Researcher: The target is S-adenosylmethionine decarboxylase proenzyme from Eubacteriales, the precursor of an enzyme in polyamine synthesis, and the binder is a 93-residue minibinder.

Target sequence: MKYSGYHLVIDLFGCNFDQLENTEYIIEMLKKLARALDTKIVAKAFHKFHPQGFSGALIISESHITIHTWPEDAYIGIDIFTCSKCFDPRKIVAYLKENLIFKKVEIKEILRGKID

Starting binder: SIGDLKLIGAGGGVPIYEMEVSDRTAKRQMLRYAAWRVRSLKRHLKEAKNSADRDEDRIAYLKRELKKFKRVYKELAALFPNFKKEMAIMEAN

Predicted starting complex, target first:
């Protein structure tokens, strides 16, 4: 069984409102996450919503990282999609623990693009 | 298996893992953020004081926030005596 992609869907709960509203912090954290994954940022897009909330997307050399914050729900959603096994989910979780305030994380591991 | 995460389900063949954060870890996360927030607030306060379009309400806000996060930092740093050393190592790498 072979797949083209490896996808982590990450949900963080019990997050801190001040941190999630701090767009400067969130963007800096995303760039550091890409660096921790030893990947190259090719492009980026960011949007701050009114009255609160943020969406960010990084195109990386292995595919992408996206983020959406819901400060009003103390929640953040992160997607990491890659065609490479150069990153370790445990390394990602360790990084998130160091850089984001949250009470619980849930991760779904999804294999994409089944090849028959 | 993903480190300290627990497998809690496999709906439709999609493994779902979770981890809860201890109170001590949550305090360290807040301490790390407070340290960053203090540095950011100091920079923004300096910029606001030096702006040609000086905004006294913004300066007052930044001063209040800086005082708040300095207090948070001091209180939490007492619980993590090696924090400054650990941060210097992480920032150097």
């Amino acid at each position: 069984m072979k797949y083209s992609g490896y996808h982590l869907v990450i949900d963080l709960f019990g997050c801190n409102f001040d941190q999630l509203e701090n767009t400067e912090y969130i963007i800096e954290m995303l760039k550091k996450l890409a660096r921790a994954l030893d990947t190259k940022i090719v492009a980026k897009a960011f949007h701050k919503f009114h009255p609160q909330g943020f969406s960010g997307a990084l195109i990386i050399s292995e595919s992408h990282i996206t983020i959406h914050t819901w400060p009003e729900d103390a929640y953040i959603g992160i997607d990491i999609f890659t065609c490479s096994k150069c990153f370790d989910p445990r390394k990602i979780v360790a990084y998130l623990k160091e850089n984001l305030i949250f009470k619980k994380v849930e991760i779904k591991e999804i294999l994409r693009g089944k090849i028959d | 298996s993903i480190g300290d995460l627990k497998l809690i389900g496999a709906g439709g063949g999609v493994p779902i893992y979770e981890m809860e954060v201890s109170d001590r870890t949550a305090k360290r996360q807040m301490l790390r953020y407070a340290a960053w927030r203090v540095r950011s607030l100091k920079r923004h306060l300096k910029e606001a004081k030096n702006s040609a379009d000086r905004d006294e309400d913004r300066i007052a806000y930044l001063k209040r926030e800086l005082k708040k996060f300095k207090r948070v930092y001091k209180e939490l740093a007492a619980l993590f005596p090696n924090f400054k050393k650990e941060m210097a190592i992480m920032e150097a790498n």

Where is the site?

Modeller: It spans the target strand beginning at K103 and the neighbouring helices and loops, including D18, Y25 and I101. The binder lays its second strand along that strand and its first helix alongside. Structures and outcomes alike are computed predictions, not measurements.

Researcher: Each variant changes the incumbent, the best binder so far. Does G3→W/R32→Y/Y33→H/W36→Y help or hurt?

Modeller: It is predicted to hurt badly, and no reliable pose emerges. In the incumbent, binder Y33 hydrogen-bonds to target D18 and N22, while binder W36 and R32 rest against target Y25 and E98 respectively. Disturbing these helix contacts together probably costs too much.

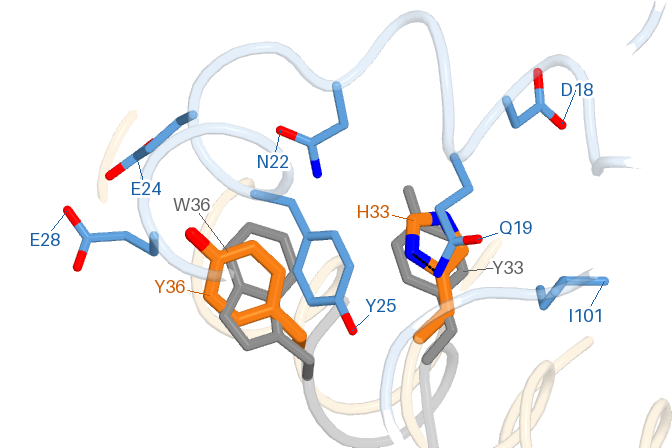
Y33→H/W36→Y near target D18, Y25 and I101, with old side chains gray, new ones orange and target residues blue. These views use one predicted model apiece and draw its polar contacts as dashes; the text goes by what most predictions agree on, which may be fewer bonds.

Researcher: Is I8→V/I16→E/M19→A/Q29→M likely to hurt the interaction?

Modeller: Yes, it likely does. Binder M19 reaches from the strand to target V93, K97, F102 and V105. Alanine keeps the backbone hydrogen bond but loses all that packing, a plausible cause. Binder position 29 also loses hydrogen bonds.

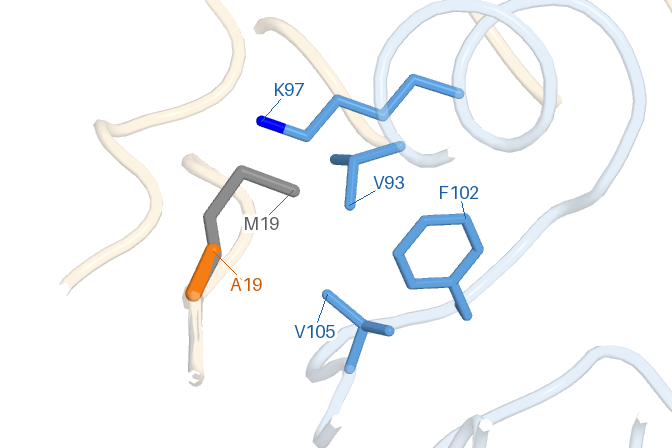
M19→A beside target V93, K97, F102 and V105.

Researcher: Would Y17→L/E18→D/R28→A/R43→S make binding worse or better?

Modeller: Worse, by prediction. The binder helix loses salt bridges to target E98 and E24. On the strand, leucine finds target R90 and V93 and aspartate pairs with target K104, but the pose shifts and other packing slips away.

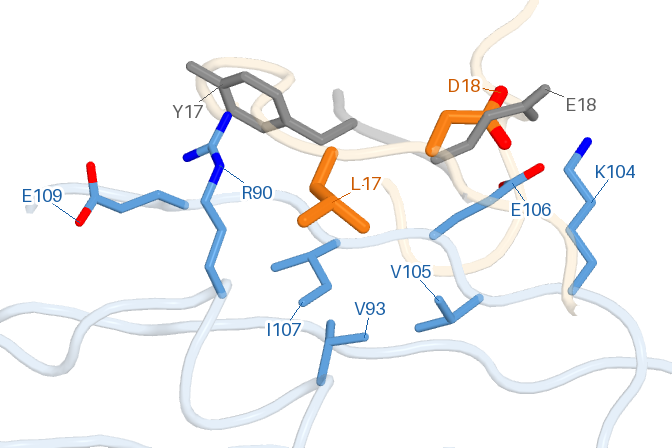
Y17→L/E18→D near target V93, K104 and I107.

Researcher: Tell me whether V14→L/Q29→R/Y33→R/F69→Q affects binding.

Modeller: It seems to: predicted binding weakens greatly, leaving no trustworthy pose. Binder Q29 and Y33 both lie against target I101, and two charged arginines may suit that hydrophobic spot poorly.

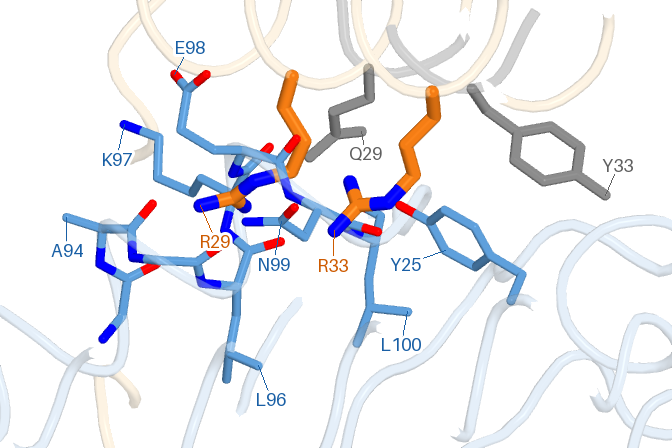
Q29→R/Y33→R overlaid on the earlier pose, near target Y25, K97 and E98.

Researcher: Is E18→Q/E20→K/R28→H/R43→H a gain-of-affinity variant?

Modeller: No, predicted affinity is about unchanged. Glutamine replaces a like-charge encounter with target E106 by a hydrogen bond, and lysine still rests on target K104. The salt bridges to target E98 and E24 disappear, so they look dispensable or compensated.

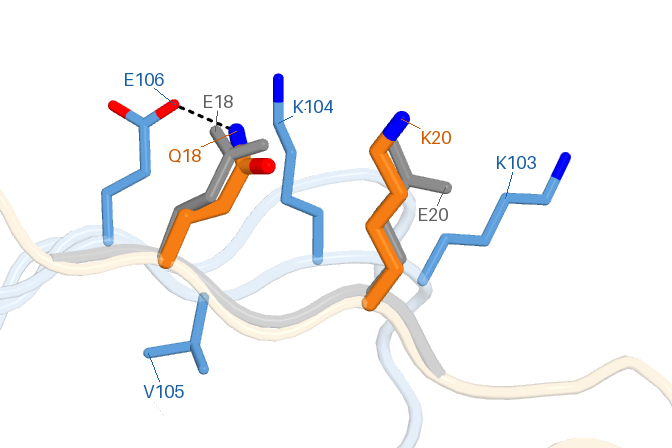
E18→Q/E20→K beside target K104 and E106.

Researcher: Does P15→L/I16→E/Q29→M/N82→S help or hurt?

Modeller: It is predicted to help, and becomes the incumbent. Leucine adds packing on target E109, and binder G13 gains a backbone hydrogen bond to target L111, perhaps because the strand pairs more freely without proline. Methionine trades hydrogen bonds to the target backbone for packing against target K97 and F102. I16→E and Q29→M also appeared with M19→A, which strengthens the suspicion against that alanine.

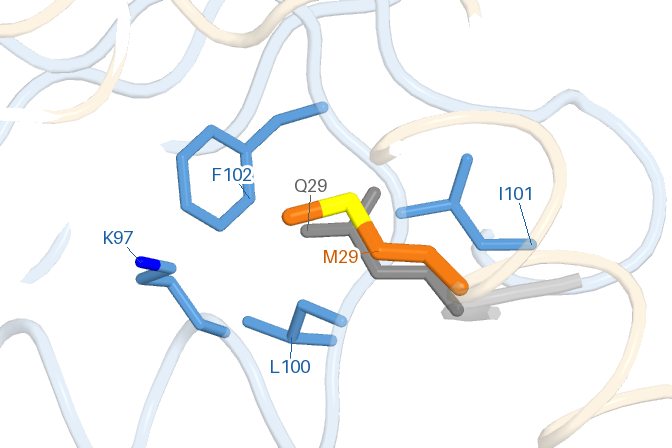
Q29→M against target K97, I101 and F102.

Researcher: Is L15→F/R32→Q/Y33→R/E65→A likely to hurt?

Modeller: Yes, severely in the prediction. Arginine gives up the tyrosine's hydrogen bonds and its seat against target Y25 and I101, touching target N99 instead. Glutamine lets go of target E98, the pose moves, and the helix loses its bonds to target E24.

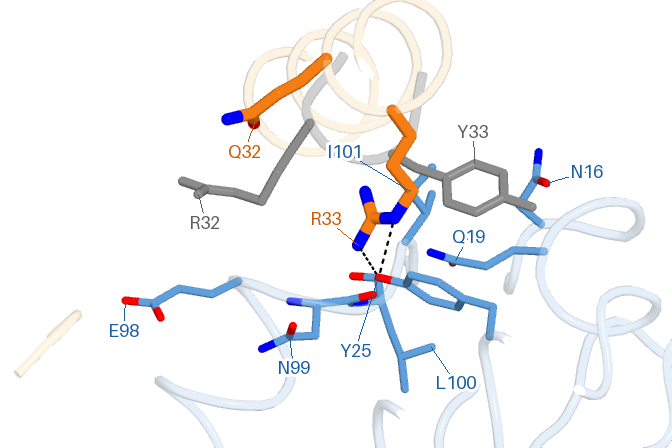
Y33→R/R32→Q near target Y25, E98, N99 and I101.

Researcher: Would L5→Y/A26→Y/Y33→S/R37→K make it worse or better?

Modeller: Much worse, as modelled. Serine keeps only target I101 among the tyrosine's partners, and lysine drops the salt bridge to target D18. Binder Y26 adds packing on target I101 and F102, apparently too little to compensate.

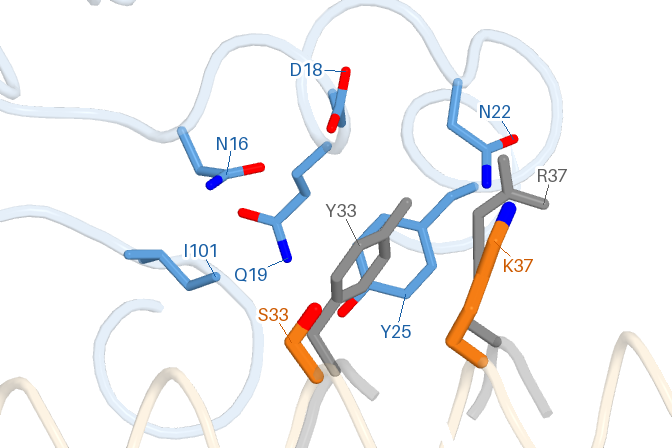
Y33→S/R37→K near target D18, N22 and I101.

Researcher: Tell me whether L15→S/E16→I/M19→L/A26→I affects binding.

Modeller: It doesn't appear to in the prediction. Serine keeps the backbone bond to target E109, and binder I16 adds contact with target E106. Leucine loses most of the methionine's reach but, unlike alanine, still packs on target V105, which may suffice.

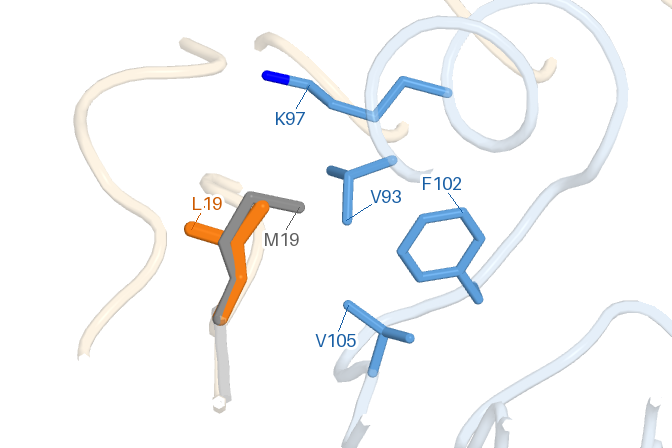
M19→L beside target V93, F102 and V105.

Researcher: Does I8→V/L15→R/M29→Q/K84→D gain affinity?

Modeller: No, computed affinity holds level. Arginine forms a salt bridge with target E109, and glutamine recovers its hydrogen bonds to the backbone of target K97, L100 and F102. Polar bonding and methionine packing both seem workable there.

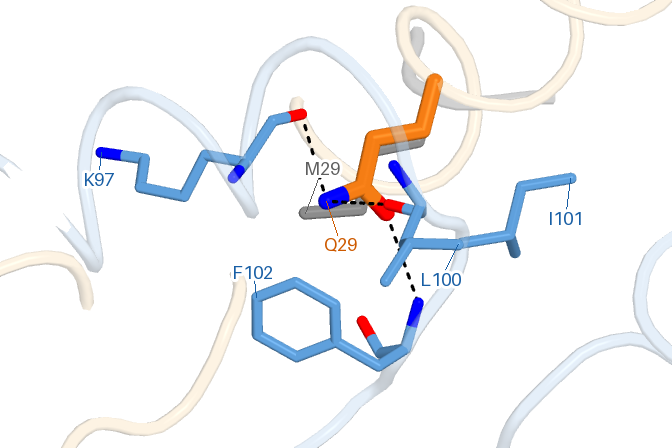
M29→Q beside target K97, L100 and F102.

Researcher: Does G13→W/E16→M/E20→W/R32→E help or hurt?

Modeller: It is predicted to hurt greatly. Binder W13 lies on target I110 but loses the backbone bond to target L111, and nearby strand packing loosens. Binder E32 scarcely reaches target E98, plausibly because the two acids repel.

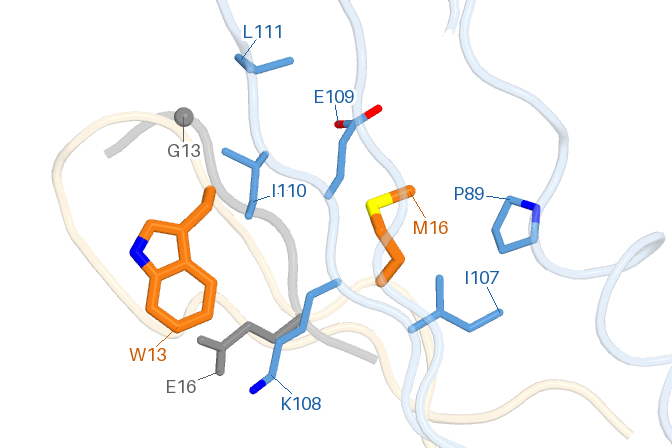
G13→W/E16→M near target K108, I110 and L111.

Researcher: Is G13→F/V14→A/R32→K/R37→K likely to hurt?

Modeller: Yes, it likely hurts. The lysines make salt bridges with target E98 and D18, and phenylalanine preserves the bond to target L111. The clearest loss is binder V14's packing on target K108 and I110, which alanine is probably too short to replace.

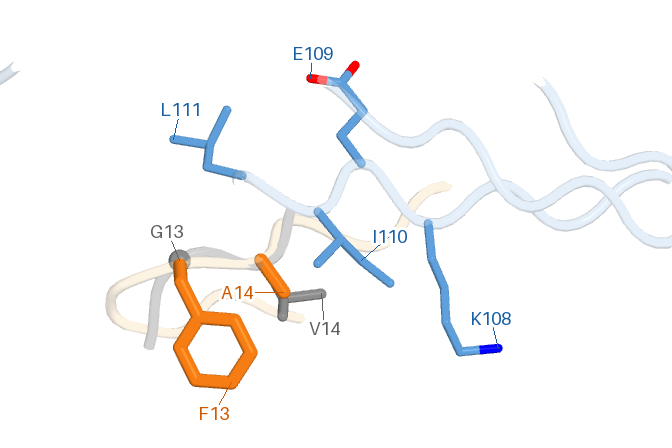
G13→F/V14→A near target K108, I110 and L111.

Researcher: Would I8→V/S22→T/L76→V/F80→P make binding worse or better?

Modeller: Better, by prediction, so this is the new incumbent. None of these positions steadily touches the target. Elsewhere, binder Y33, F83 and M87 gain packing on target D18, K103 and N16 respectively, so the binder may settle differently.

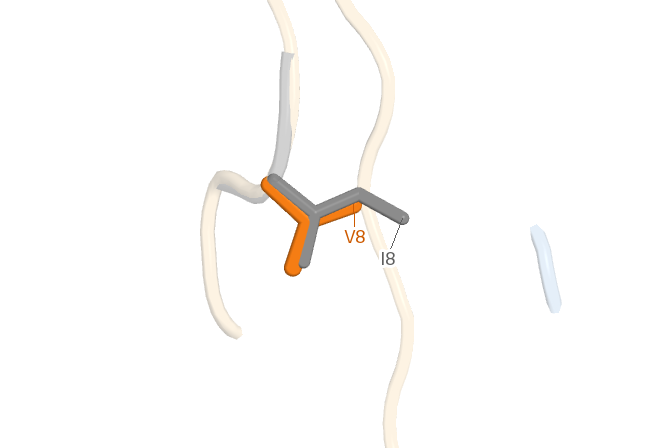
I8→V, with no target residue close enough to draw.

Researcher: Tell me whether S1→E/L15→E/M30→L/Y33→H affects binding.

Modeller: It seems to: modelled binding weakens sharply. Histidine still hydrogen-bonds to target D18 but loses target N22 and Y25. Binder E15 puts a negative charge beside target E109, another possible cost, while leucine keeps the contact with target I101.

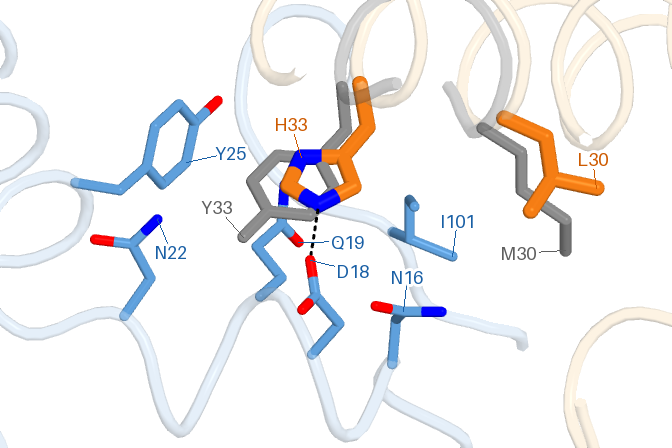
Y33→H/M30→L near target D18, Y25 and I101.

Researcher: Does I2→N/L41→N/V72→K/E86→F gain affinity?

Modeller: Yes, predicted affinity improves, and it becomes the incumbent. These positions make no steady target contact before or after, so the contacts don't explain the gain.

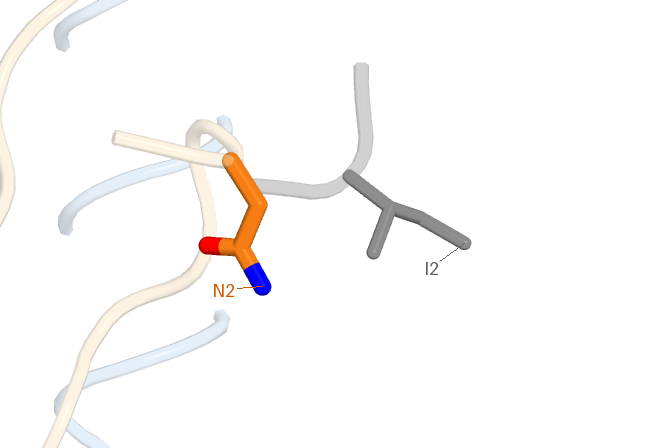
I2→N, with the old binder overlaid on the new pose and no target residue close enough to draw.

Researcher: Does Y17→F/E18→S/Y33→K/R43→H help or hurt?

Modeller: It is predicted to hurt heavily, with no dependable pose. The incumbent's Y17 hydrogen-bonds to target E109, and its E18 and R43 pair with target K104 and E24. Those side chains go along with binder Y33, whose flat ring a flexible lysine probably cannot mimic.

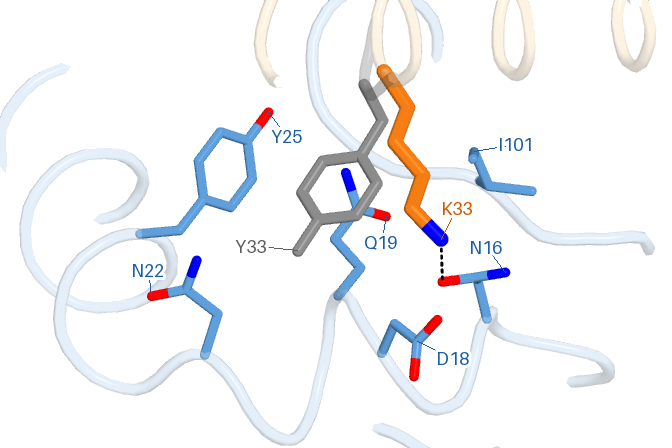
Y33→K near target D18, N22, Y25 and I101.

Researcher: Is V14→E/L15→Y/Y33→F/W36→F likely to hurt?

Modeller: Yes, it likely hurts, though less than the other variants replacing binder Y33. Binder F33 keeps the ring's packing but lacks the hydroxyl to bond with target D18 and N22. Binder F36 retains only target Y25, and binder E14 loses target K108.

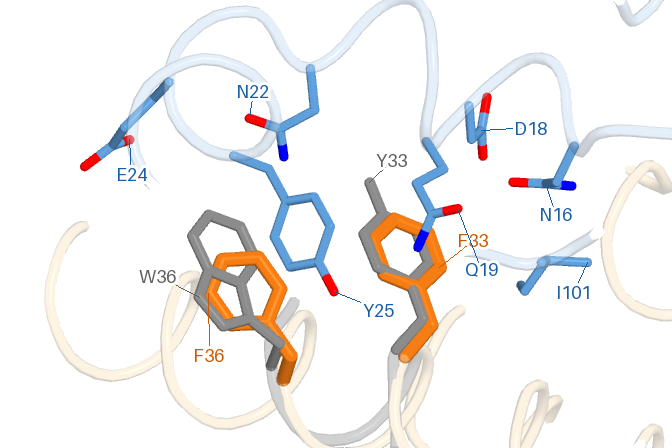
Y33→F/W36→F near target D18, N22, E24 and Y25.

Researcher: Which design comes out best?

Modeller: The one carrying P15→L/I16→E/Q29→M/N82→S, then I8→V/S22→T/L76→V/F80→P, then I2→N/L41→N/V72→K/E86→F. It is predicted to bind far better than the start, with a confidently modelled interface.

Final binder: SNGDLKLVGAGGGVLEYEMEVTDRTAKRMMLRYAAWRVRSNKRHLKEAKNSADRDEDRIAYLKRELKKFKRKYKEVAALPPSFKKFMAIMEAN

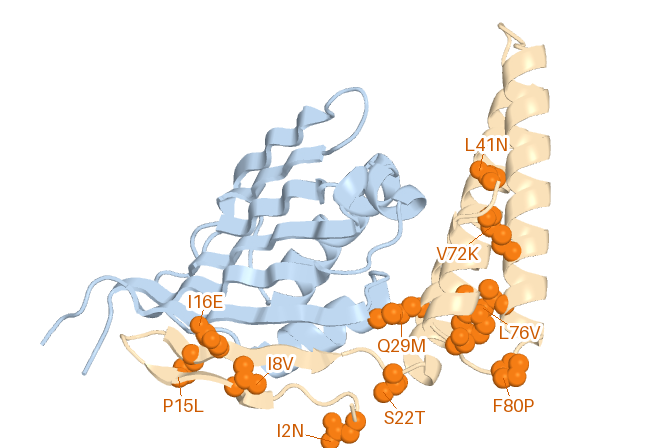
The final complex, target pale blue and binder pale orange, with side chains that differ from the start as orange spheres.

Researcher: What does this target want from a binder?

Modeller: The predictions favor a paired strand and a closely packed helix, though changes came in groups, so individual roles are inferences. Binder positions 13, 15, 17, 19 and 21 bond backbone to backbone with the target strand. Favored side chains there are glycine at 13, valine at 14, tyrosine at 17, and methionine or leucine at 19. Position 15 tolerates leucine, serine or arginine.

On the binder helix, they favor tyrosine at 33, with a ring for target Y25 and I101 and a hydroxyl for target D18 and N22. Every variant replacing it fared worse. Beside it, they favor tryptophan at 36, methionine or glutamine at 29, and arginines at 32 and 37 facing target E98 and D18. They argue against alanine at binder 14 or 19, bulky rings at 13, and acids facing target E98 or E109. Positions away from the interface are worth varying too, since they supplied much of the predicted progress.